The binder covered a mixed surface on a peptidase M15B domain-containing protein: a helix with exposed leucine and tyrosine side chains, a polar stretch leading into it, and loops carrying aromatic and acidic residues. All structures and outcomes here were computed rather than measured, with changes in binding reflecting how a prediction rated each variant's interface.

Target sequence: MSAMLLTACQESKTPGEIKGTTQSDKKETLQVKEKQEATTHHKEIKDGITYIDGILIVNKDIGLPKTYHPDVSQVANQHLNELIAAGHEEGLNFVLRSAFRSYETQTSLYNQYVTRDGQKKADTYSARPGHSEHQTGLAFDLGNIEGTDDFMESFEDTKEGEWLKSHAHEYGFIIRYPKGKTDITGYQYEPWHLRYLGKPTAEKVYESGLTLEEYLGLK

Starting minibinder, 65 residues: MKTEEKIKILEDYLFFLEILKKLAQDSSDREYAEILTKKMIEAKEKGDFEELKHLNKIFDVRSRR

Predicted structure:
């Protein structure tokens, strides 16, 4: 379920959802107490995975089950390859640096940081297991062939980074952790980190100028 | 570069070699982990602390999330 879903047939309830009027039925618009934060947004939790308007979201507050192991999304990977090919036509040299990362791998990384720095400090910069977007198979980290700006904010100043910032949405991707939004996303600006949303949604998020959290009414 | 900074860079190098070993067990990360491991060892062997600092930073940002 990946699309924004507002349908006439969706007056139904999940546990804990309250419809308007007597059934109070808020019913022609799907309303619950949680939705008072976002009058047009619909939250569904399926198999421990959170979707808002059909969009899978994971962040510091919203986790994934440890058994969720989709591997790299083939659709997202296909669109990533189209992005890279388009960049090549422009003289850009993108290189894939990271994609799917399992719950188990994230556990190992997180535990190493806890061992080195203690849990309190590690939580300020490392994702707990289940809270990394890479576990969805929809997140991709790009660098360039030079590699000198990989995983640095300075990547935005390379020709690859400049192009990516203005064109990723045309291939269904957003820059997931935008500049100046750490108080919302919990992460620094990451000009290398792309989240696949599909072209229609990525375009809308891009045009809005919002983080994914804001776009979905979570912040 | 100050001696204290070089010591920190070497401590991070050892820390990240342990993490790279774990990442190399995951098939989606193996190729880049092996490339990065080779680069870090070569930089350490050459005493290229600026390159080690750079490689440590790249891997740190990549691995902590």
């Amino acid at each position: 379920m990946s699309a924004m879903l507002l349908t006439a047939c969706q007056e139904s309830k999940t546990p804990g959802e309250i419809k308007g009027t007597t059934q109070s039925d808020k019913k022609e618009t799907l309303q619950v107490k949680e939705k008072q934060e976002a009058t047009t947004h619909h939250k569904e939790i399926k198999d421990g995975i959170t979707y808002i308007d059909g969009i899978l979201i994971v962040n510091k507050d919203i986790g994934l089950p440890k058994t969720y192991h989709p591997d790299v999304s083939q659709v997202a990977n296909q669109h990533l390859n189209e992005l890279i090919a388009a960049g090549h036509e422009e003289g850009l040299n993108f290189v894939l640096r990271s994609a799917f990362r399992s719950y188990e791998t994230q556990t190992s990384l997180y535990n190493q940081y806890v061992t080195r720095d203690g849990q309190k400090k590690a939580d300020t910069y490392s994702a707990r297991p289940g809270h990394s977007e890479h576990q969805t198979g929809l997140a991709f980290d790009l660098g360039n062939i030079e590699g000198t700006d990989d995983f640095m904010e300075s990547f935005e100043d390379t020709k690859e980074g400049e192009w990516l910032k203005s064109h990723a949405h045309e291939y269904g991707f957003i820059i997931r952790y935008p500049k100046g939004k750490t108080d919302i996303t919990g992460y620094q600006y990451e000009p290398w980190h792309l989240r696949y949303l599909g072209k229609p949604t990525a375009e809308k998020v891009y045009e809005s100028g919002l983080t994914l959290e804001e776009y979905l009414g979570l912040k | 570069m100050k001696t204290e900074e070089k010591i920190k860079i070497l401590e991070d190098y050892l820390f990240f070699l342990e993490i790279l070993k774990k990442l190399a067990q995951d098939s989606s990360d193996r190729e880049y982990a092996e490339i990065l491991t080779k680069k870090m060892i070569e930089a350490k062997e050459k005493g290229d602390f600026e390159e080690l600092k750079h490689l440590n930073k790249i891997f740190d940002v990549r691995s902590r999330r």

The binder's first helix lay against target Leu109, Gln112 and Tyr113, and the following loop met target Ser102 and Thr105. Its third helix and tail ran past target Phe151 toward Glu190. Each round made replacements in the parent, the best design up to that point.

With Val61→Trp in round 1, the binder was predicted to hold the target just as tightly. This third-helix valine had rested against target Phe151 and Trp192, whereas tryptophan reached only Phe151. The extra bulk seemed tolerated but unhelpful, and the parent stayed.

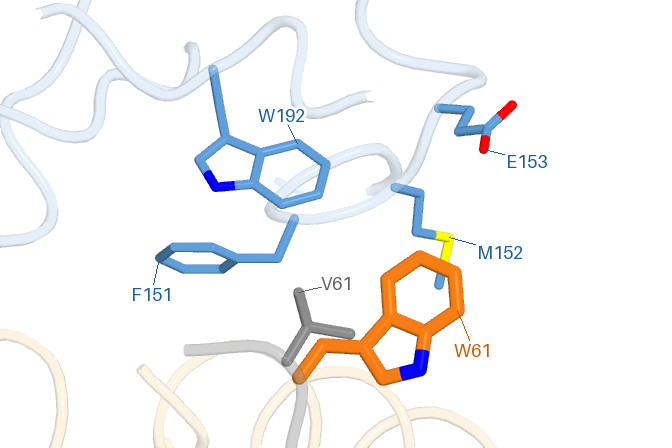
Val61→Trp near target Phe151 and Trp192, with the old side chain gray, the new one orange and target residues blue. Each close-up shows one of several predicted models, with close polar atoms joined by dashes; the text counts only contacts that most of the models share.

In round 2, the Ile58→Phe, Ser63→Leu and Arg65→Tyr variant was a weaker predicted binder than the parent. Position 58 shifted from target Asp150 and Phe151 to Gly147 and Thr148, and leucine could not reproduce serine's hydrogen bond to target Tyr113. At the tail, tyrosine touched target His134 but gave up arginine's network, including a salt bridge with target Glu190. Lost polar contacts may have mattered, though no replacement was isolated. None was kept.

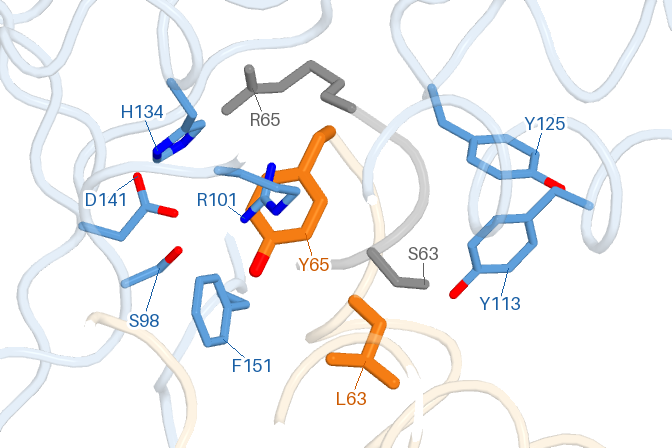
Arg65→Tyr and Ser63→Leu with target Arg101, Tyr113 and His134.

Bearing Phe15→Arg, Asp29→Phe and Val61→Ile in round 3, the binder was expected to bind far less strongly and was set aside. It could not be placed reliably on the target, so its new contacts were unknown. Binder Phe15 had lain against target Gln112, Tyr113 and Arg116, where another positive charge might be unwelcome, but the other replacements could also have contributed.

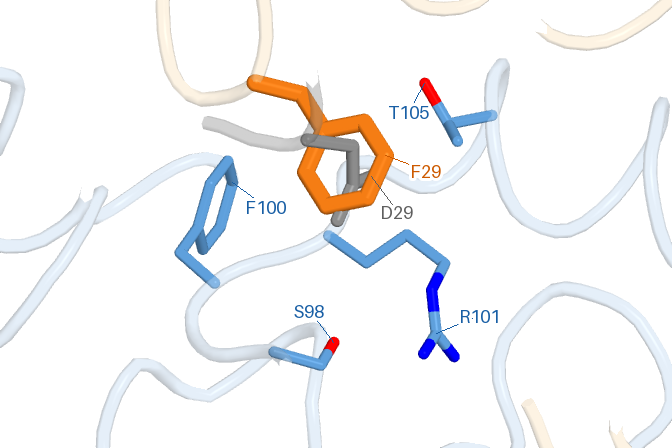
Asp29→Phe with target Ser98, Phe100, Arg101 and Thr105.

In round 4, Lys22→Ile produced tighter predicted binding. This first-helix lysine had contacted only target Gln112, while isoleucine also reached Ser108 and Leu109. A branched, nonpolar side chain probably fitted the space between the helices better, helping to cover the target's leucine. This variant became the parent.

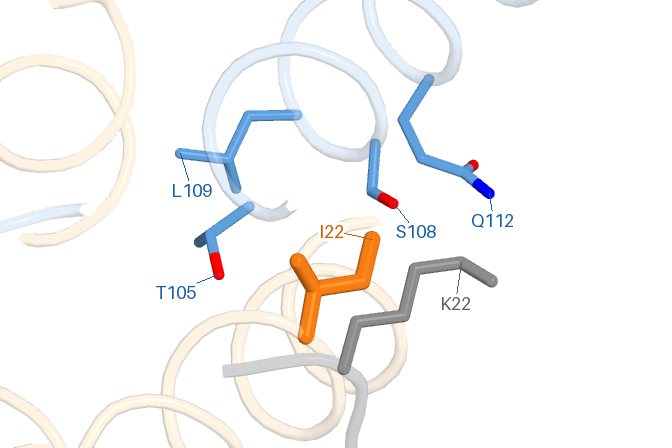
Lys22→Ile beside target Ser108, Leu109 and Gln112.

With Asp26→Ile in round 5, the modelled binder held the target less tightly. In the loop after the first helix, aspartate had hydrogen-bonded to target Ser102 and Thr105. Isoleucine still touched Thr105 but offered nothing to those hydroxyl groups, a likely reason for the decline. Asp26 was retained.

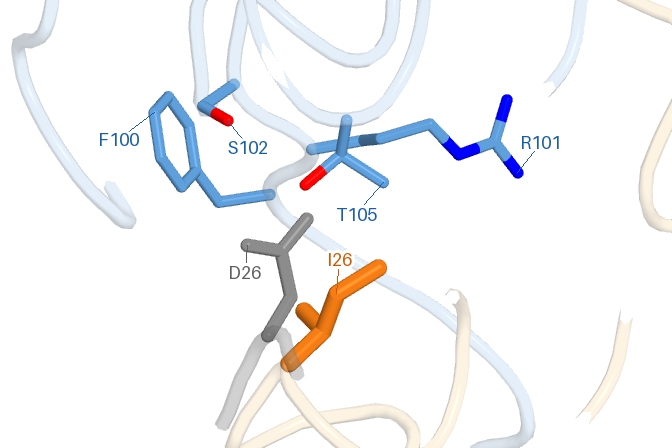
Asp26→Ile beside target Ser102 and Thr105.

Set against the parent, round 6's Ile22→Arg, Leu23→Asp and Ile58→Ala variant was computed to be a weaker binder. Both newly charged residues lost their packing against target Leu109, and the short alanine hardly reached target Phe151. Reduced hydrophobic contact plausibly explained the result, although each position's share was unresolved. The parent stood.

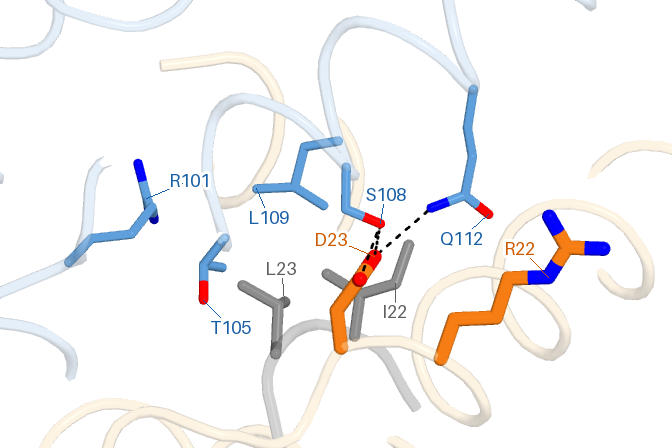
Ile22→Arg and Leu23→Asp with target Thr105, Ser108, Leu109 and Gln112.

Carrying Ile22→Tyr, Asp26→Asn and Ser63→Lys in round 7, the binder was predicted to bind less strongly. Tyrosine missed target Leu109, and asparagine exchanged the hydrogen bonds to target Ser102 and Thr105 for bonding to the Phe100 backbone. Lysine lay against target Tyr113 without serine's hydrogen bond, and binder Asp60 also stopped bonding to that tyrosine. A new salt bridge from binder Asp12 to target Arg116 apparently did not compensate, and the set was dropped.

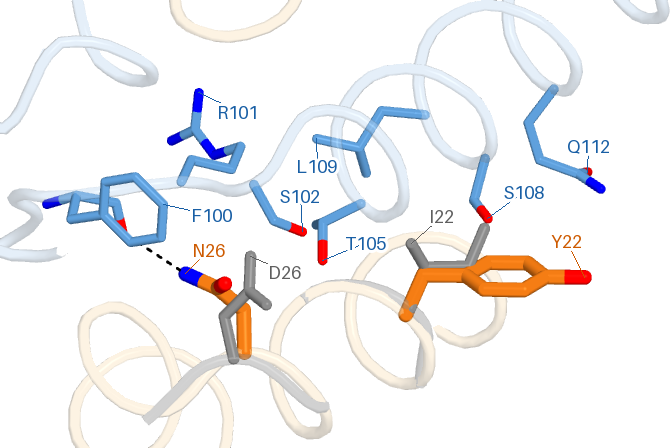
Asp26→Asn and Ile22→Tyr with target Phe100, Ser102, Thr105 and Leu109.

In round 8, His54→Lys gave roughly equivalent predicted binding. The third-helix histidine had touched target Thr148, while lysine found no lasting partner, suggesting that this contact contributed little. Binder Asp60 again lost its bonds to target Tyr113, here without evident cost. The parent was unchanged.

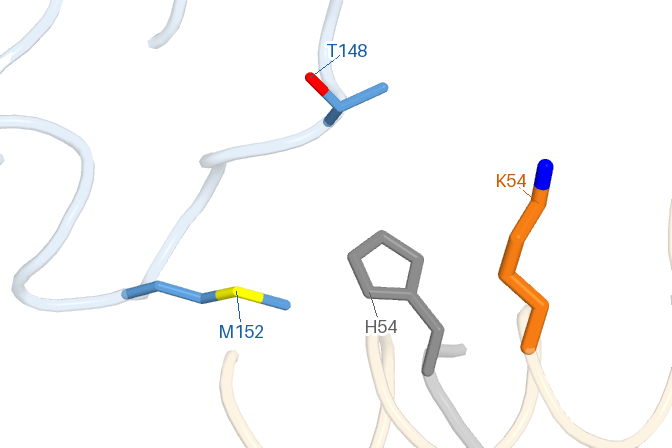
His54→Lys near target Thr148 and Met152.

With Asp29→Asn and Arg62→Ala in round 9, the binder was expected to bind about as tightly as the parent. In the second helix, asparagine lost a salt bridge to target Arg101 but kept the hydrogen bond to Ser98 and added bonding to the Phe100 backbone. Alanine removed a positive charge near target Arg101 and still touched Phe151, while losing a hydrogen bond to the Arg97 backbone. Gains and losses may have cancelled, and neither replacement was carried forward.

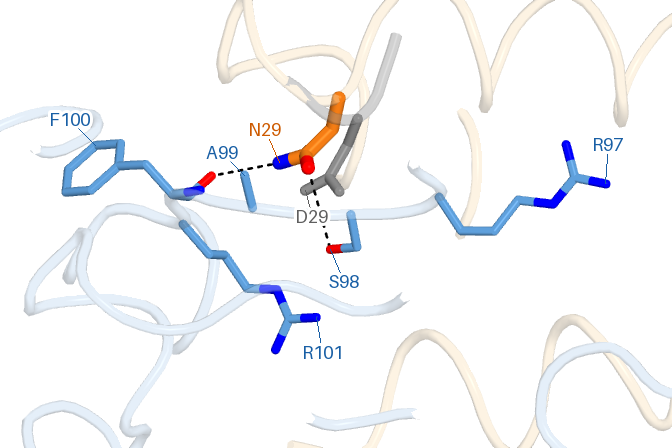
Asp29→Asn with target Ser98, Phe100 and Arg101.

The Asp26→Leu variant of round 10 was a far weaker predicted binder and was discarded. Like isoleucine, leucine touched target Thr105 but forfeited the hydrogen bonds to it and Ser102, again suggesting that this site preferred a polar partner. The contacts did not explain why leucine fared worse than isoleucine.

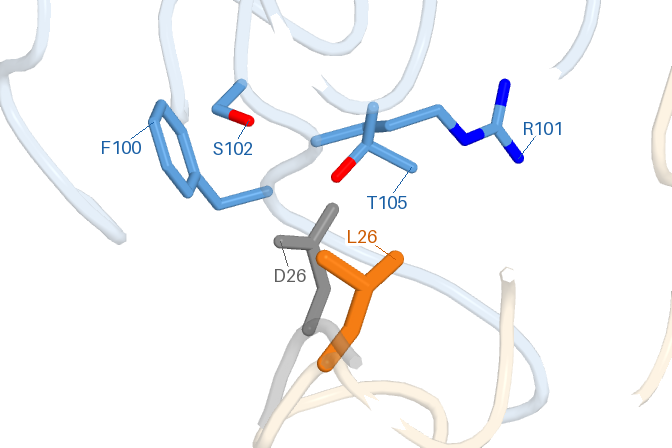
Asp26→Leu beside target Ser102 and Thr105.

Bearing Arg62→Trp in round 11, the modelled binder bound more strongly. Tryptophan preserved the hydrogen bonds to target Arg97 and Arg101 and the contact with Phe151, without placing a like charge beside Arg101. Because alanine had also removed that charge with no net gain, albeit alongside another replacement, the aromatic ring probably contributed too. Trp62 entered the parent.

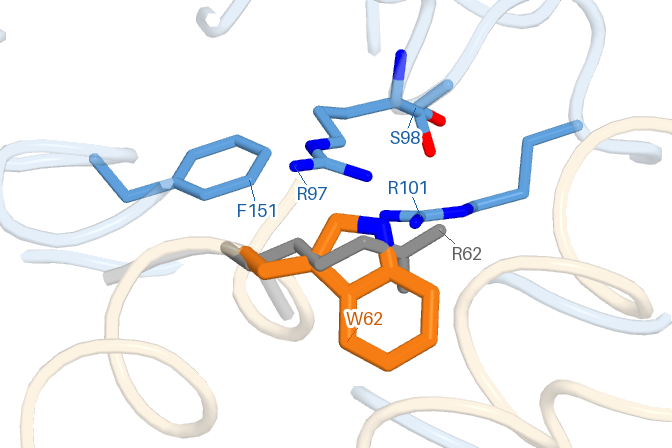
Arg62→Trp among target Arg97, Arg101 and Phe151.

In round 12, Val61→Thr and Trp62→Phe together produced tighter computed binding. Threonine, similar in shape to valine, stayed against target Phe151 and Trp192. Phenylalanine lost the hydrogen bond to the target's Arg97 backbone but packed against Ser98 as well as Phe151. The smaller ring may have fitted better, though the pairing left the credit uncertain. Both were carried forward.

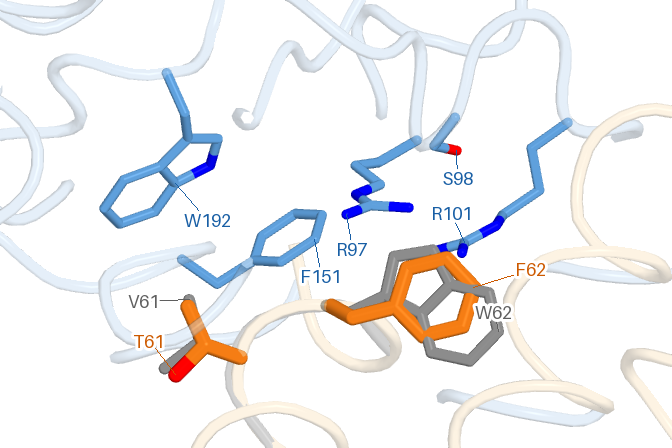
Trp62→Phe and Val61→Thr with target Ser98, Phe151 and Trp192.

With Phe15→Asp in round 13, the binder was predicted to bind far less tightly. The first-helix ring had spanned target Gln112, Tyr113 and Arg116, whereas aspartate only grazed Arg116. Despite that arginine's opposite charge, the patch seemed to need a broad nonpolar surface. Phe15 stayed.

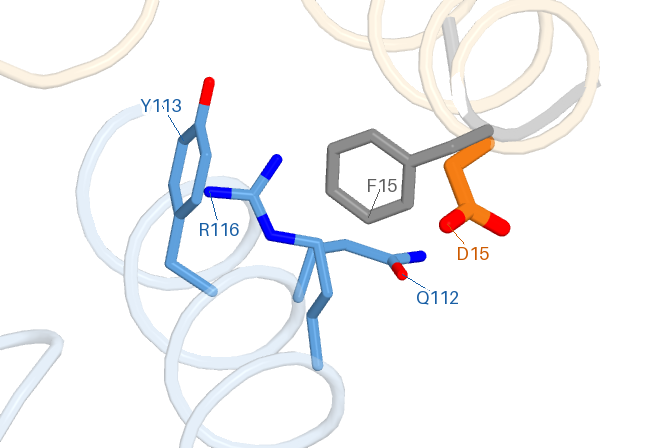
Phe15→Asp beside target Gln112, Tyr113 and Arg116.

Round 14's Phe59→Val, Thr61→Val and Arg65→Lys variant was a stronger predicted binder than the parent. Position 59 remained at the fringe of the interface, and position 61 kept its aromatic neighbours. In this parent, Arg65 had paired with target Asp141 while sitting near the positive Arg101. Lysine instead formed a salt bridge with target Glu190 and lay along Tyr177 and Tyr187. That setting plausibly suited a long cationic side chain, but binder Asp26 also regained hydrogen bonds to target Ser102, and no single cause was established. All three replacements were kept.

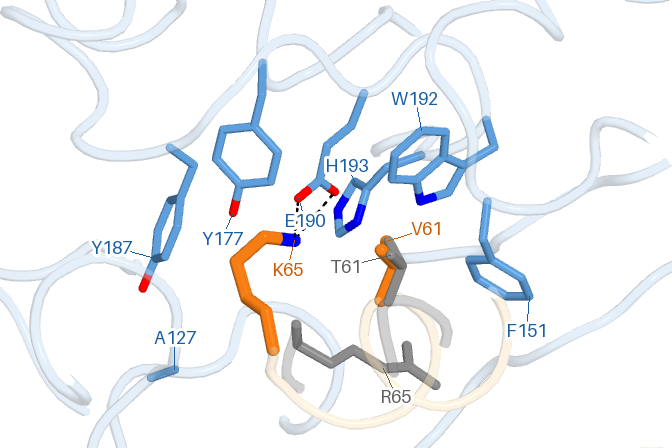
Arg65→Lys and Thr61→Val with target Phe151, Tyr177, Tyr187, Glu190 and Trp192.

Carrying Lys57→Glu, Val61→Arg and Lys65→His in round 15, the binder bound with essentially unchanged predicted strength. Glutamate still touched target Met152, and arginine lay against target Phe151 and Trp192, perhaps through the nonpolar parts of their side chains. Histidine stayed with target Tyr177 and Tyr187 and hydrogen-bonded to Glu190 in place of the salt bridge. These largely preserved contacts probably explained the tie, and the parent remained.

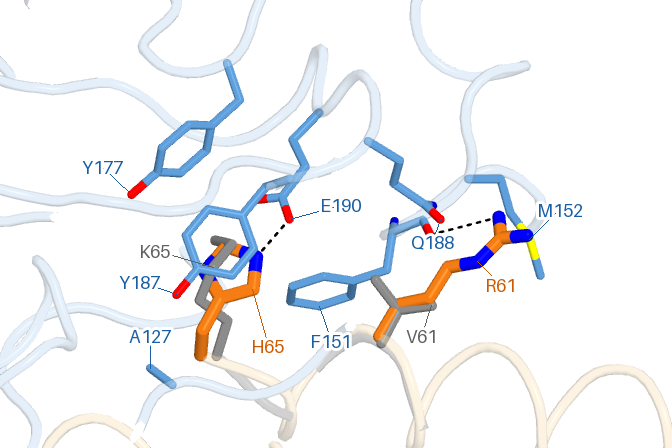
Lys65→His and Val61→Arg with target Phe151, Tyr177, Tyr187 and Glu190.

The best design overall came from round 14. It differed from the start by Lys22→Ile, Phe59→Val, Arg62→Phe and Arg65→Lys, and was predicted to bind far better, with a confidently modelled interface.

Final sequence: MKTEEKIKILEDYLFFLEILKILAQDSSDREYAEILTKKMIEAKEKGDFEELKHLNKIVDVFSRK

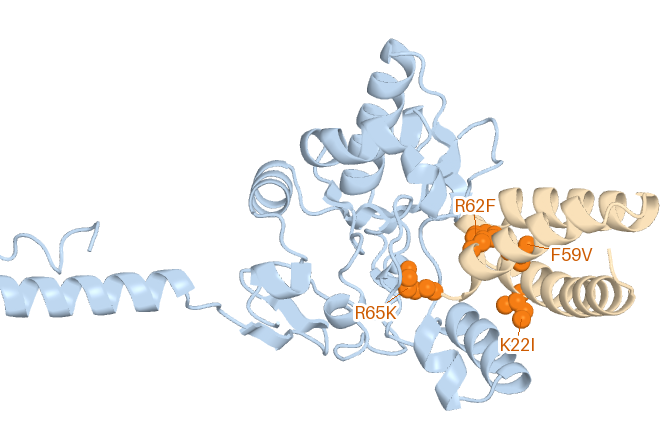
The final complex, with the target pale blue, the binder pale orange and side chains that differ from the start as orange spheres.

Taken together, the predictions favored a nonpolar first-helix face against target Leu109, Gln112 and Tyr113, with phenylalanine at binder position 15 and isoleucine at 22. They favored aspartate at 26 to hydrogen-bond with target Ser102 and Thr105, and an uncharged aromatic at 62 between target Arg101 and Phe151. On evidence from combined replacements only, they also supported leucine at 23, serine at 63 for target Tyr113, and lysine or histidine at 65 to reach target Glu190. Binder positions 54 and 61 appeared more permissive. The choices to avoid were aliphatic side chains at 26, charged ones at 15 or 22 and, less certainly, bulky ones at 63.